Scientist: The target is a bacterial protein with a domain like that of translation elongation factor EF-Tu.

Target sequence: MIGMLDAIEKEVILGKALVQDIFKVSKVGTIAGCRVTDGLIRRQAKARLIRDAVVVWEGDISSLKRFKEDAAEVRLGFECGISLANFNDLKVGDEIEAFVIERTAATEL

Starting binder, our first template: PYFFSIEDIIDEIEELIQLAHSSDNMMELIEILKEIIEALKEQIREIRRRARRRGRGDESRRDVERLEEQLEEAEDLLELLKFMEWMFYRDRRD

A model of the two together, with the target as the first chain:
């Protein structure tokens, strides 16, 4: 059955965060101090880094924090700490766009 | 060696971070940690200075490595405190 229907992957954009400060922790990597500017950031989401209107990286979020606690999600207007998996070249002014991949069975085109 | 080591102080600071609930608490911990970092740097310099005078030994190298690990831990805690202080400042902004 699955072999007869190709899966369709679709990106669903969840939100954006603006990087406002940078904190470098050797055992964790770079923590971006961010403010959520659109939608929400979810810990389990994928992320892309946008710099000067160009996507410069895409991957997984490794950490999402509010104050001293891990957070499952952070909503518009709130600050958070975001770390990206295996990526430390974050700069103030970067945008982090959170998205998820939805997979549905193809029916017909 | 001291009964109350720098390693014990770092562990205590980690616990105090969990209890901190104000920008003033964070600033106090930040200042303490800066003093610990300077003390660790001075100890490392002193050990290296002595090793040059006596000639090298494995003991001096292990002592420096241990202190450098403690220094890295303290510097990481300092960055985390700065991040949390950044969060407290913005969260209290009306």
């Amino acid at each position: 059955m699955i072999g007869m229907l190709d899966a369709i992957e679709k990106e669903v954009i969840l939100g954006k965060a603006l990087v406002q400060d940078i904190f470098k922790v050797s055992k964790v990597g770079t923590i971006a101090g961010c403010r959520v500017t659109d939608g929400l950031i979810r810990r389990q989401a994928k992320a892309r880094l946008i710099r000067d209107a160009v996507v410069v990286w895409e991957g997984d979020i490794s950490s999402l924090k509010r104050f001293k606690e891990d957070a499952a999600e952070v909503r518009l207007g709130f600050e958070c700490g975001i770390s990206l998996a295996n990526f430390n070249d974050l700069k103030v002014g970067d945008e982090i766009e959170a998205f998820v991949i939805e997979r549905t069975a193809a029916t017909e085109l | 060696p001291y009964f109350f080591s720098i390693e014990d102080i770092i562990d205590e600071i980690e616990e105090l971070i969990q209890l901190a609930h104000s920008s003033d608490n964070m600033m106090e911990l930040i200042e303490i940690l800066k003093e610990i970092i300077e003390a660790l740097k001075e100890q490392i310099r002193e050990i290296r200075r002595r090793a040059r005078r006596r000639g090298r030994g494995d003991e001096s190298r292990r002592d420096v490595e241990r202190l450098e690990e403690q220094l890295e831990e303290a510097e990481d805690l300092l960055e985390l405190l700065k991040f949390m202080e950044w969060m407290f400042y913005r969260d209290r902004r009306d």

Where does the binder sit?

Colleague: Mainly, its third helix lies across target strands bearing F23, I31 and C80, and reaches the loops at S26–K27 and R66–K68. All structures and outcomes here are model predictions, untested by experiment.

Scientist: Binder E72 hydrogen-bonds to target S26, and binder F83 contacts target F23, I31, K65, C80 and G81. Do E72->D and F83->W leave binding intact?

Colleague: No, they are predicted to impair it. D72 loses S26, while W83 trades I31 and K65 for target F67. Aspartate may be too short, or tryptophan too bulky.

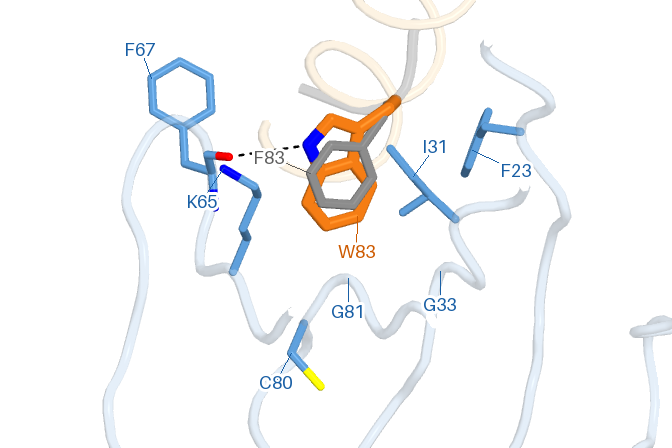
F83->W near target F23, I31 and F67, with the old side chain gray, the new one orange and target residues blue. These views use one predicted model apiece and draw its polar contacts as dashes; some don't hold up in repeat predictions, and the text doesn't count them.

Scientist: Binder W86 covers target Q20, D21, F23, G33, C34 and E79. Binder M87 touches target R66, F67, E79 and C80. Verdict on W86->Y with M87->K?

Colleague: Severely detrimental, by prediction. The mutant finds no reliable placement. Shrinking the ring and putting a charge beside nonpolar surface could each disrupt the packing.

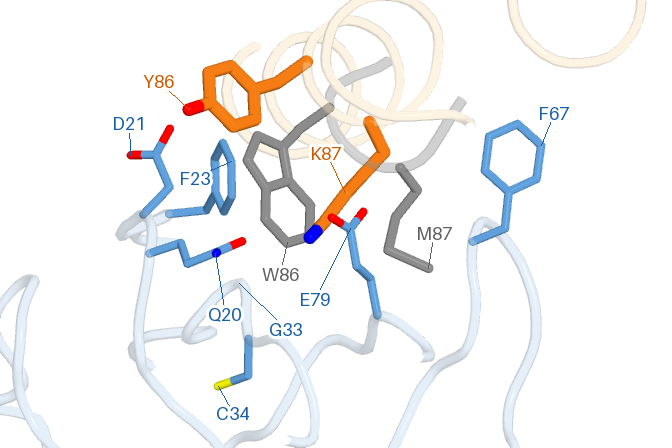
W86->Y and M87->K near target F23, F67 and E79.

Scientist: Binder M84 rests against target F67 and K68, and binder D94 has no lasting contact. Are M84->E and D94->R expected to enhance or reduce affinity?

Colleague: Expected to enhance it, so this becomes the template. E84 forms a salt bridge with target K68. R94 forms one with target E79, lies against F78 and hydrogen-bonds to the G77 backbone. The new charge pairs probably outweigh its closeness to the target's positive R35 and R66.

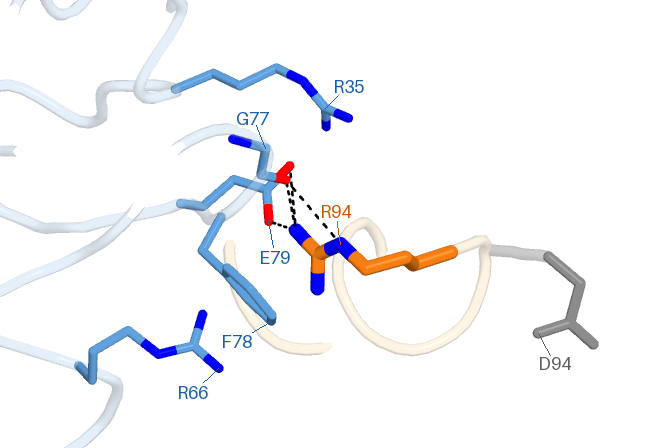
D94->R among target R35, R66, G77, F78 and E79.

Scientist: The binder's own E79 hydrogen-bonds to the backbone of target K24, and binder F83 sits on target F23, I31, C80 and G81. Would E79->Y with F83->V hurt binding?

Colleague: Yes, it's predicted to hurt badly, leaving no dependable pose. Valine may underfill the nonpolar patch, and tyrosine may fit poorly beside K24.

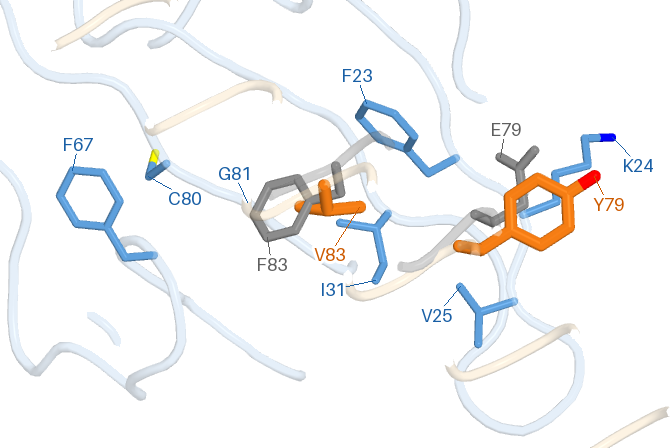
F83->V and E79->Y near target F23, K24 and I31.

Scientist: Binder E73 grazes target K27, L80 touches target V25, and K82 and W86 share target F23. Does binding survive E73->Q, L80->M, K82->V and W86->F?

Colleague: No, the prediction is far worse, and the binding geometry is uncertain. I suspect phenylalanine cannot cover tryptophan's footprint, but four simultaneous mutations obscure the cause.

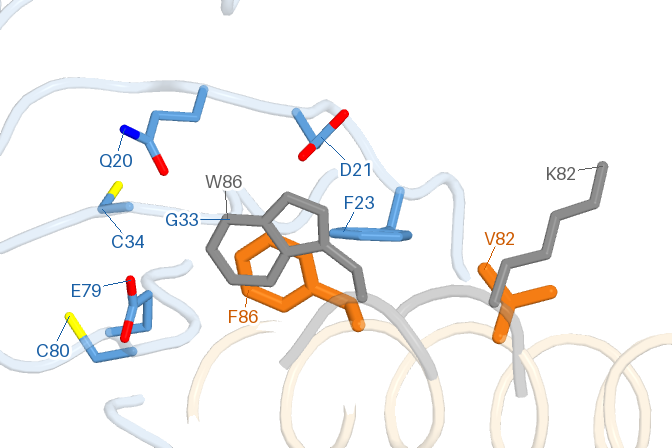
W86->F and K82->V near target Q20, D21 and F23.

Scientist: Binder W86 spans that broad strand surface, and binder F88 leans on target F67. What's the verdict on W86->T with F88->L?

Colleague: Strongly detrimental in the model. L88 still meets F67, but T86 retains only F23, and a new salt bridge from binder R90 to target D21 doesn't compensate. Lost tryptophan coverage seems likeliest, fitting the tyrosine and phenylalanine mutants too.

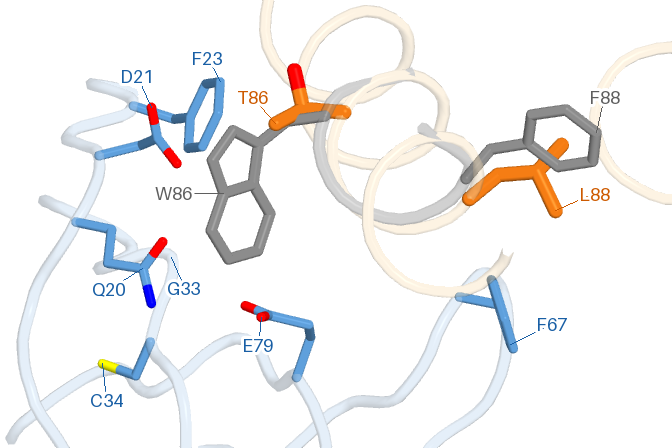
W86->T and F88->L near target F23, G33 and F67.

Scientist: Binder E73 skims target K27, while binder D91 forms a salt bridge with target R66 and touches F67. Should E73->Q with D91->I raise or lower affinity?

Colleague: Neither is expected, so the template stays. Q73 and I91 make only glancing contacts, while binder M26 and E84 pick up target F67. The R66 bridge looks dispensable, perhaps because solvent-exposed charge pairs often contribute little.

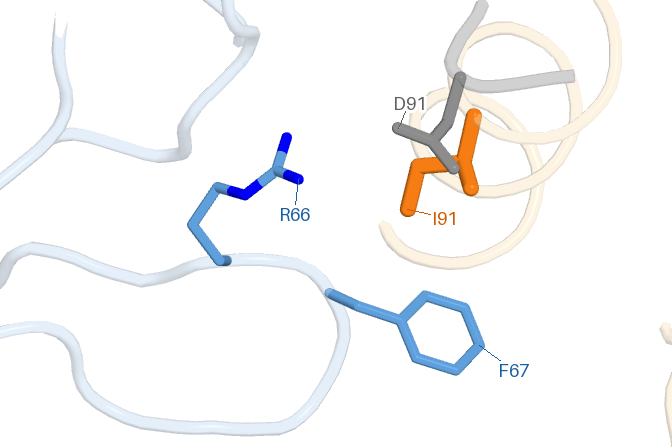
D91->I beside target R66 and F67.

Scientist: Binder F83 occupies the patch by target F23, and D91 pairs with target R66. Would F83->I with D91->F weaken the grip?

Colleague: Yes, the predicted loss is large. I83 keeps target F23 and I31 but loses C80 and G81, and F91 only brushes R66. Since losing that bridge was tolerated before, I suspect isoleucine's shape, branched close to the backbone, though F91's bulk could matter.

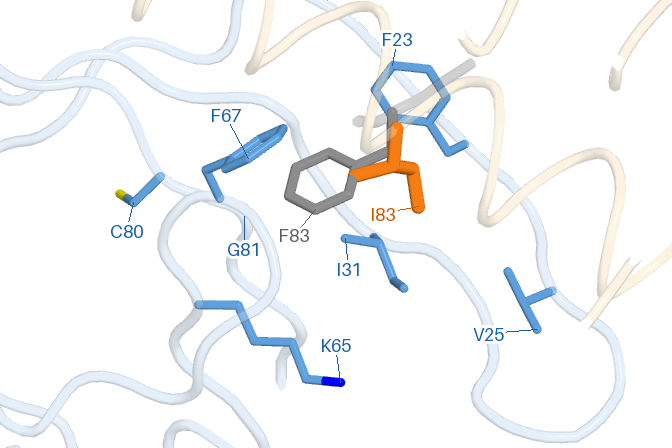
F83->I near target F23, I31, C80 and G81.

Scientist: Binder D76 hydrogen-bonds to target S26 and the backbones of S26 and K27. Binder K82 touches target F23, M87 touches R66 and F67, and F88 touches F67. Do D76->H, K82->N, M87->I and F88->L preserve binding?

Colleague: No, predicted binding declines. H76 holds S26 but loses K27, and I87 loses R66. N82 and L88 keep their partners, while binder E72 and E79 lose their hydrogen bonds. A looser hold on the S26 loop may explain it, since aspartate is well suited to accepting bonds from backbone NH groups.

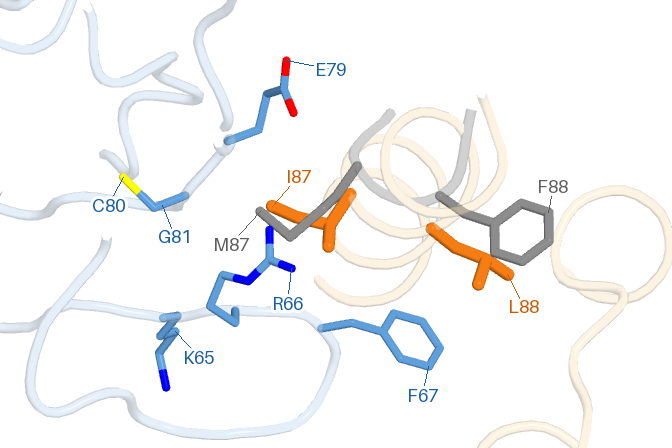
M87->I and F88->L near target R66, F67 and C80.

Scientist: Binder L80 contacts target V25, and binder R94 engages target G77, F78 and E79. Your verdict on L80->V with R94->I?

Colleague: Neutral, as modelled, and neither is kept. V80 still reaches V25, while I94 makes no persistent contact. That suggests the earlier gain owed more to binder E84, or to removing D94, than to arginine's contacts.

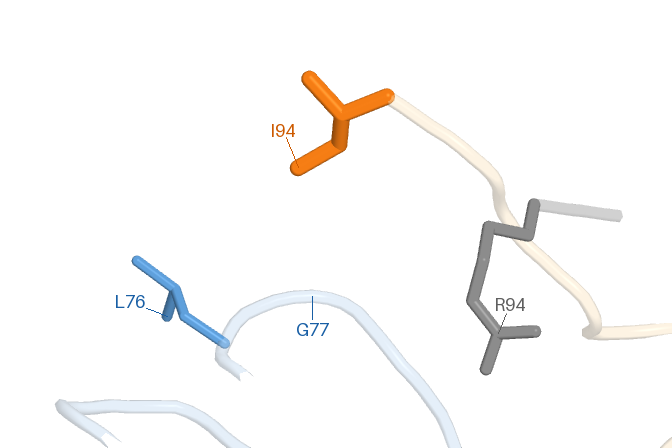
R94->I near target L76 and G77, with the old binder laid onto the new pose.

Scientist: Binder A20 grazes target K68, and E84 pairs with it. Binder E79 bonds to target K24, and R90 to target Q20. Are A20->T, E79->R, E84->A and R90->D likely to enhance or reduce affinity?

Colleague: Expected to reduce it sharply, with no convincing pose. Removing a salt bridge and reversing two charges probably upsets the electrostatic match, though no single mutation can be blamed.

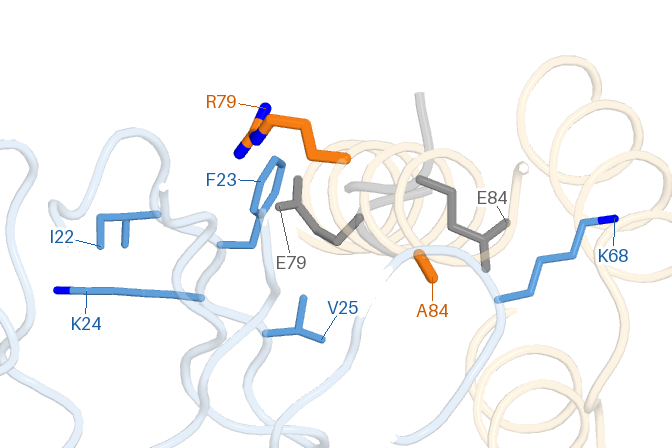
E79->R and E84->A near target K24 and K68.

Scientist: Binder E73, E79, L80 and F83 sit by target K27, K24, V25 and F23, respectively. Would E73->D, E79->D, L80->V and F83->Y harm binding?

Colleague: Yes, greatly, the model predicts. Yet D73 gains a salt bridge to K27, D79 and V80 keep their partners, and Y83 hydrogen-bonds to the backbones of target F67 and G81 while losing C80. These contacts don't readily explain the drop, though burying a hydroxyl may cost more than its bonds repay.

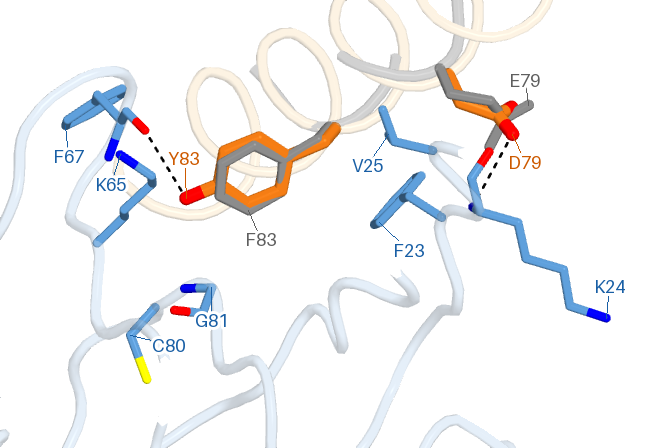
F83->Y and E79->D near target F23, K24, F67 and G81.

Scientist: Binder I17 has a backbone hydrogen bond with target K68, the lysine that binder E84 pairs with. Do I17->E and E84->A leave binding unharmed?

Colleague: No, it is predicted to suffer. E17 hardly reaches K68, and A84 merely brushes target F67. Giving up both links to the lysine is the likely cost, and a glutamate at 17 doesn't replace them.

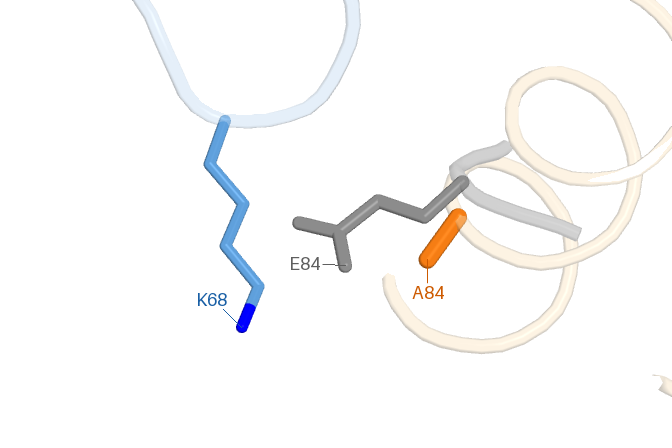
E84->A beside target K68.

Scientist: Binder E79 lies against target K24, and binder E84 against target K68. Verdict on E79->K with E84->A?

Colleague: Highly detrimental, by prediction. K79 keeps the K24 backbone bond and adds target V25, but A84 loses contact, and binder K82 leaves target F23. This drop exceeds the previous one, which shared E84->A, hinting that positive charge beside K24 adds a penalty.

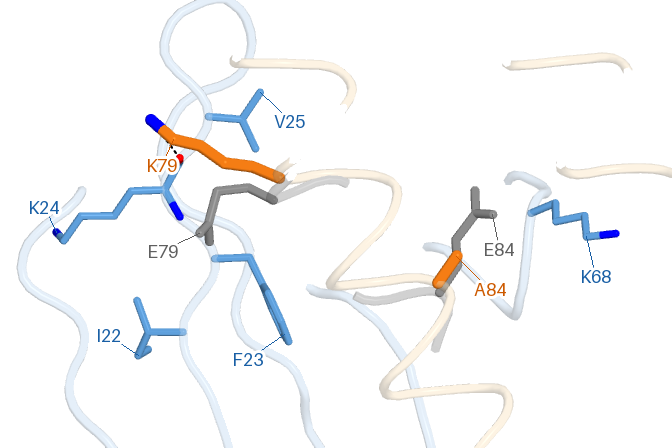
E79->K and E84->A near target K24, V25 and K68.

Scientist: Binder I17 has its backbone bond with target K68, which Q18 grazes. Binder E79 bonds to target K24, and L80 touches target V25. Would you expect higher or lower affinity from I17->R, Q18->D, E79->Q and L80->I?

Colleague: Higher is expected, and all four enter the template. R17 and Q79 preserve the hydrogen bonds, while D18 and I80 touch only lightly. Binder F88 gains target K68, and binder D91 loses its bridge to R66. Glutamine offers glutamate's reach without the charge, which may suit a backbone partner. Still, the contacts leave the gain largely unexplained, especially with R17 near the like-charged K68.

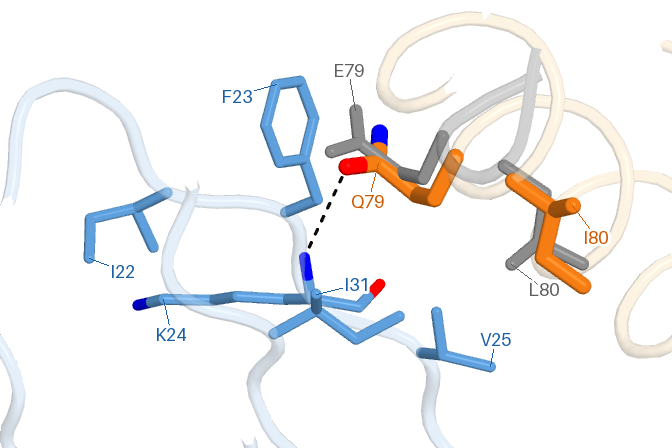
E79->Q and L80->I near target K24 and V25.

Scientist: Binder R17 now has the backbone bond with target K68, and binder E72 bonds to target S26. Would R17->K with E72->K hurt?

Colleague: Yes, it's predicted to. K72 touches S26 without the hydrogen bond, K17 loses steady contact, and binder F88 loses K68. Both the aspartate and lysine mutants at 72 lose the S26 bond, suggesting that glutamate's length and acceptor oxygens both matter.

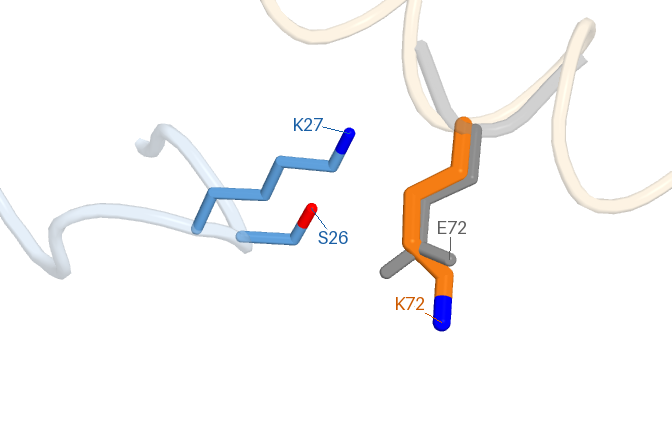
E72->K beside target S26 and K27.

Scientist: Binder R50 has no stable target contact, and binder F83 meets target F23, I31, K65, C80 and G81. Do R50->K and F83->L leave binding intact?

Colleague: Yes, predicted binding is essentially untouched, and the template stays. K50 makes no lasting contact either, and L83 keeps just F23 and I31. Isoleucine kept the same two in a much poorer mutant, so contacts alone don't explain the difference. Leucine's branching farther from the backbone may suit this helical position better.

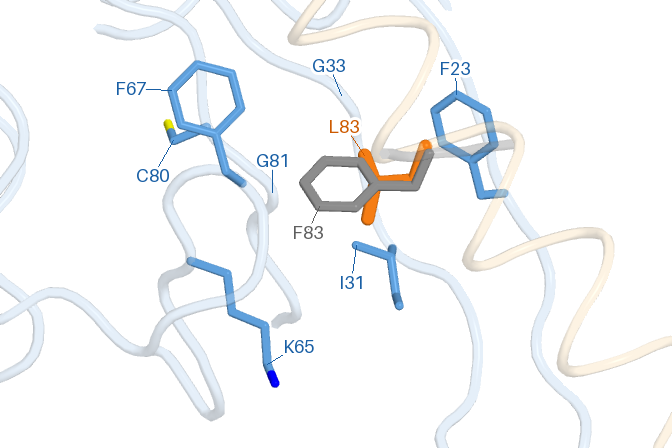
F83->L near target F23, I31, C80 and G81.

Scientist: Which design comes out best overall?

Colleague: The template carrying I17->R, Q18->D, E79->Q, L80->I, M84->E and D94->R. Its modelled interface is confident, and it is predicted to bind far better than the start.

Final sequence: PYFFSIEDIIDEIEELRDLAHSSDNMMELIEILKEIIEALKEQIREIRRRARRRGRGDESRRDVERLEEQLEEAEDLLQILKFEEWMFYRDRRR

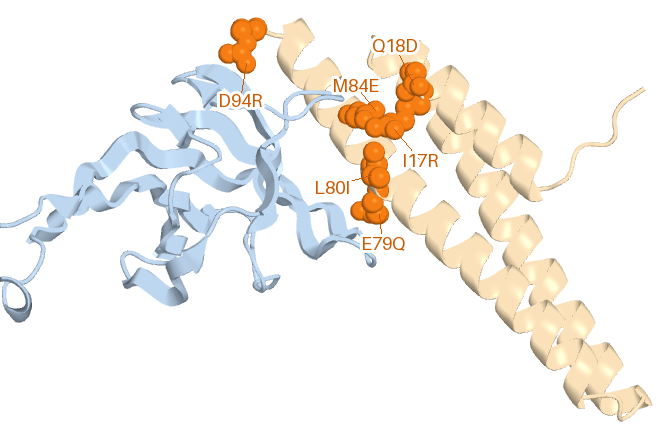
The final complex, with the target pale blue, the binder pale orange and side chains that differ from the start as orange spheres.

Scientist: So what does this target want from a binder?

Colleague: The predictions favor a nonpolar core on one helix face. That means tryptophan at binder position 86 across target F23 and G33, phenylalanine or leucine at 83 against target F23 and I31, and M87 and F88 beside target F67.

Around that core, they favor binder E72 and D76 holding the target's S26 loop, glutamine or glutamate at 79 for the target's K24 backbone, and glutamate at 84 for target K68. Binder positions 73, 80, 91 and 94 look more tolerant.

They argue against smaller residues at 86, against valine, isoleucine, tyrosine or tryptophan at 83, against positive charge at 72, 79 or 87, and against alanine at 84. Since every mutant combines mutations, each of these preferences is an inference.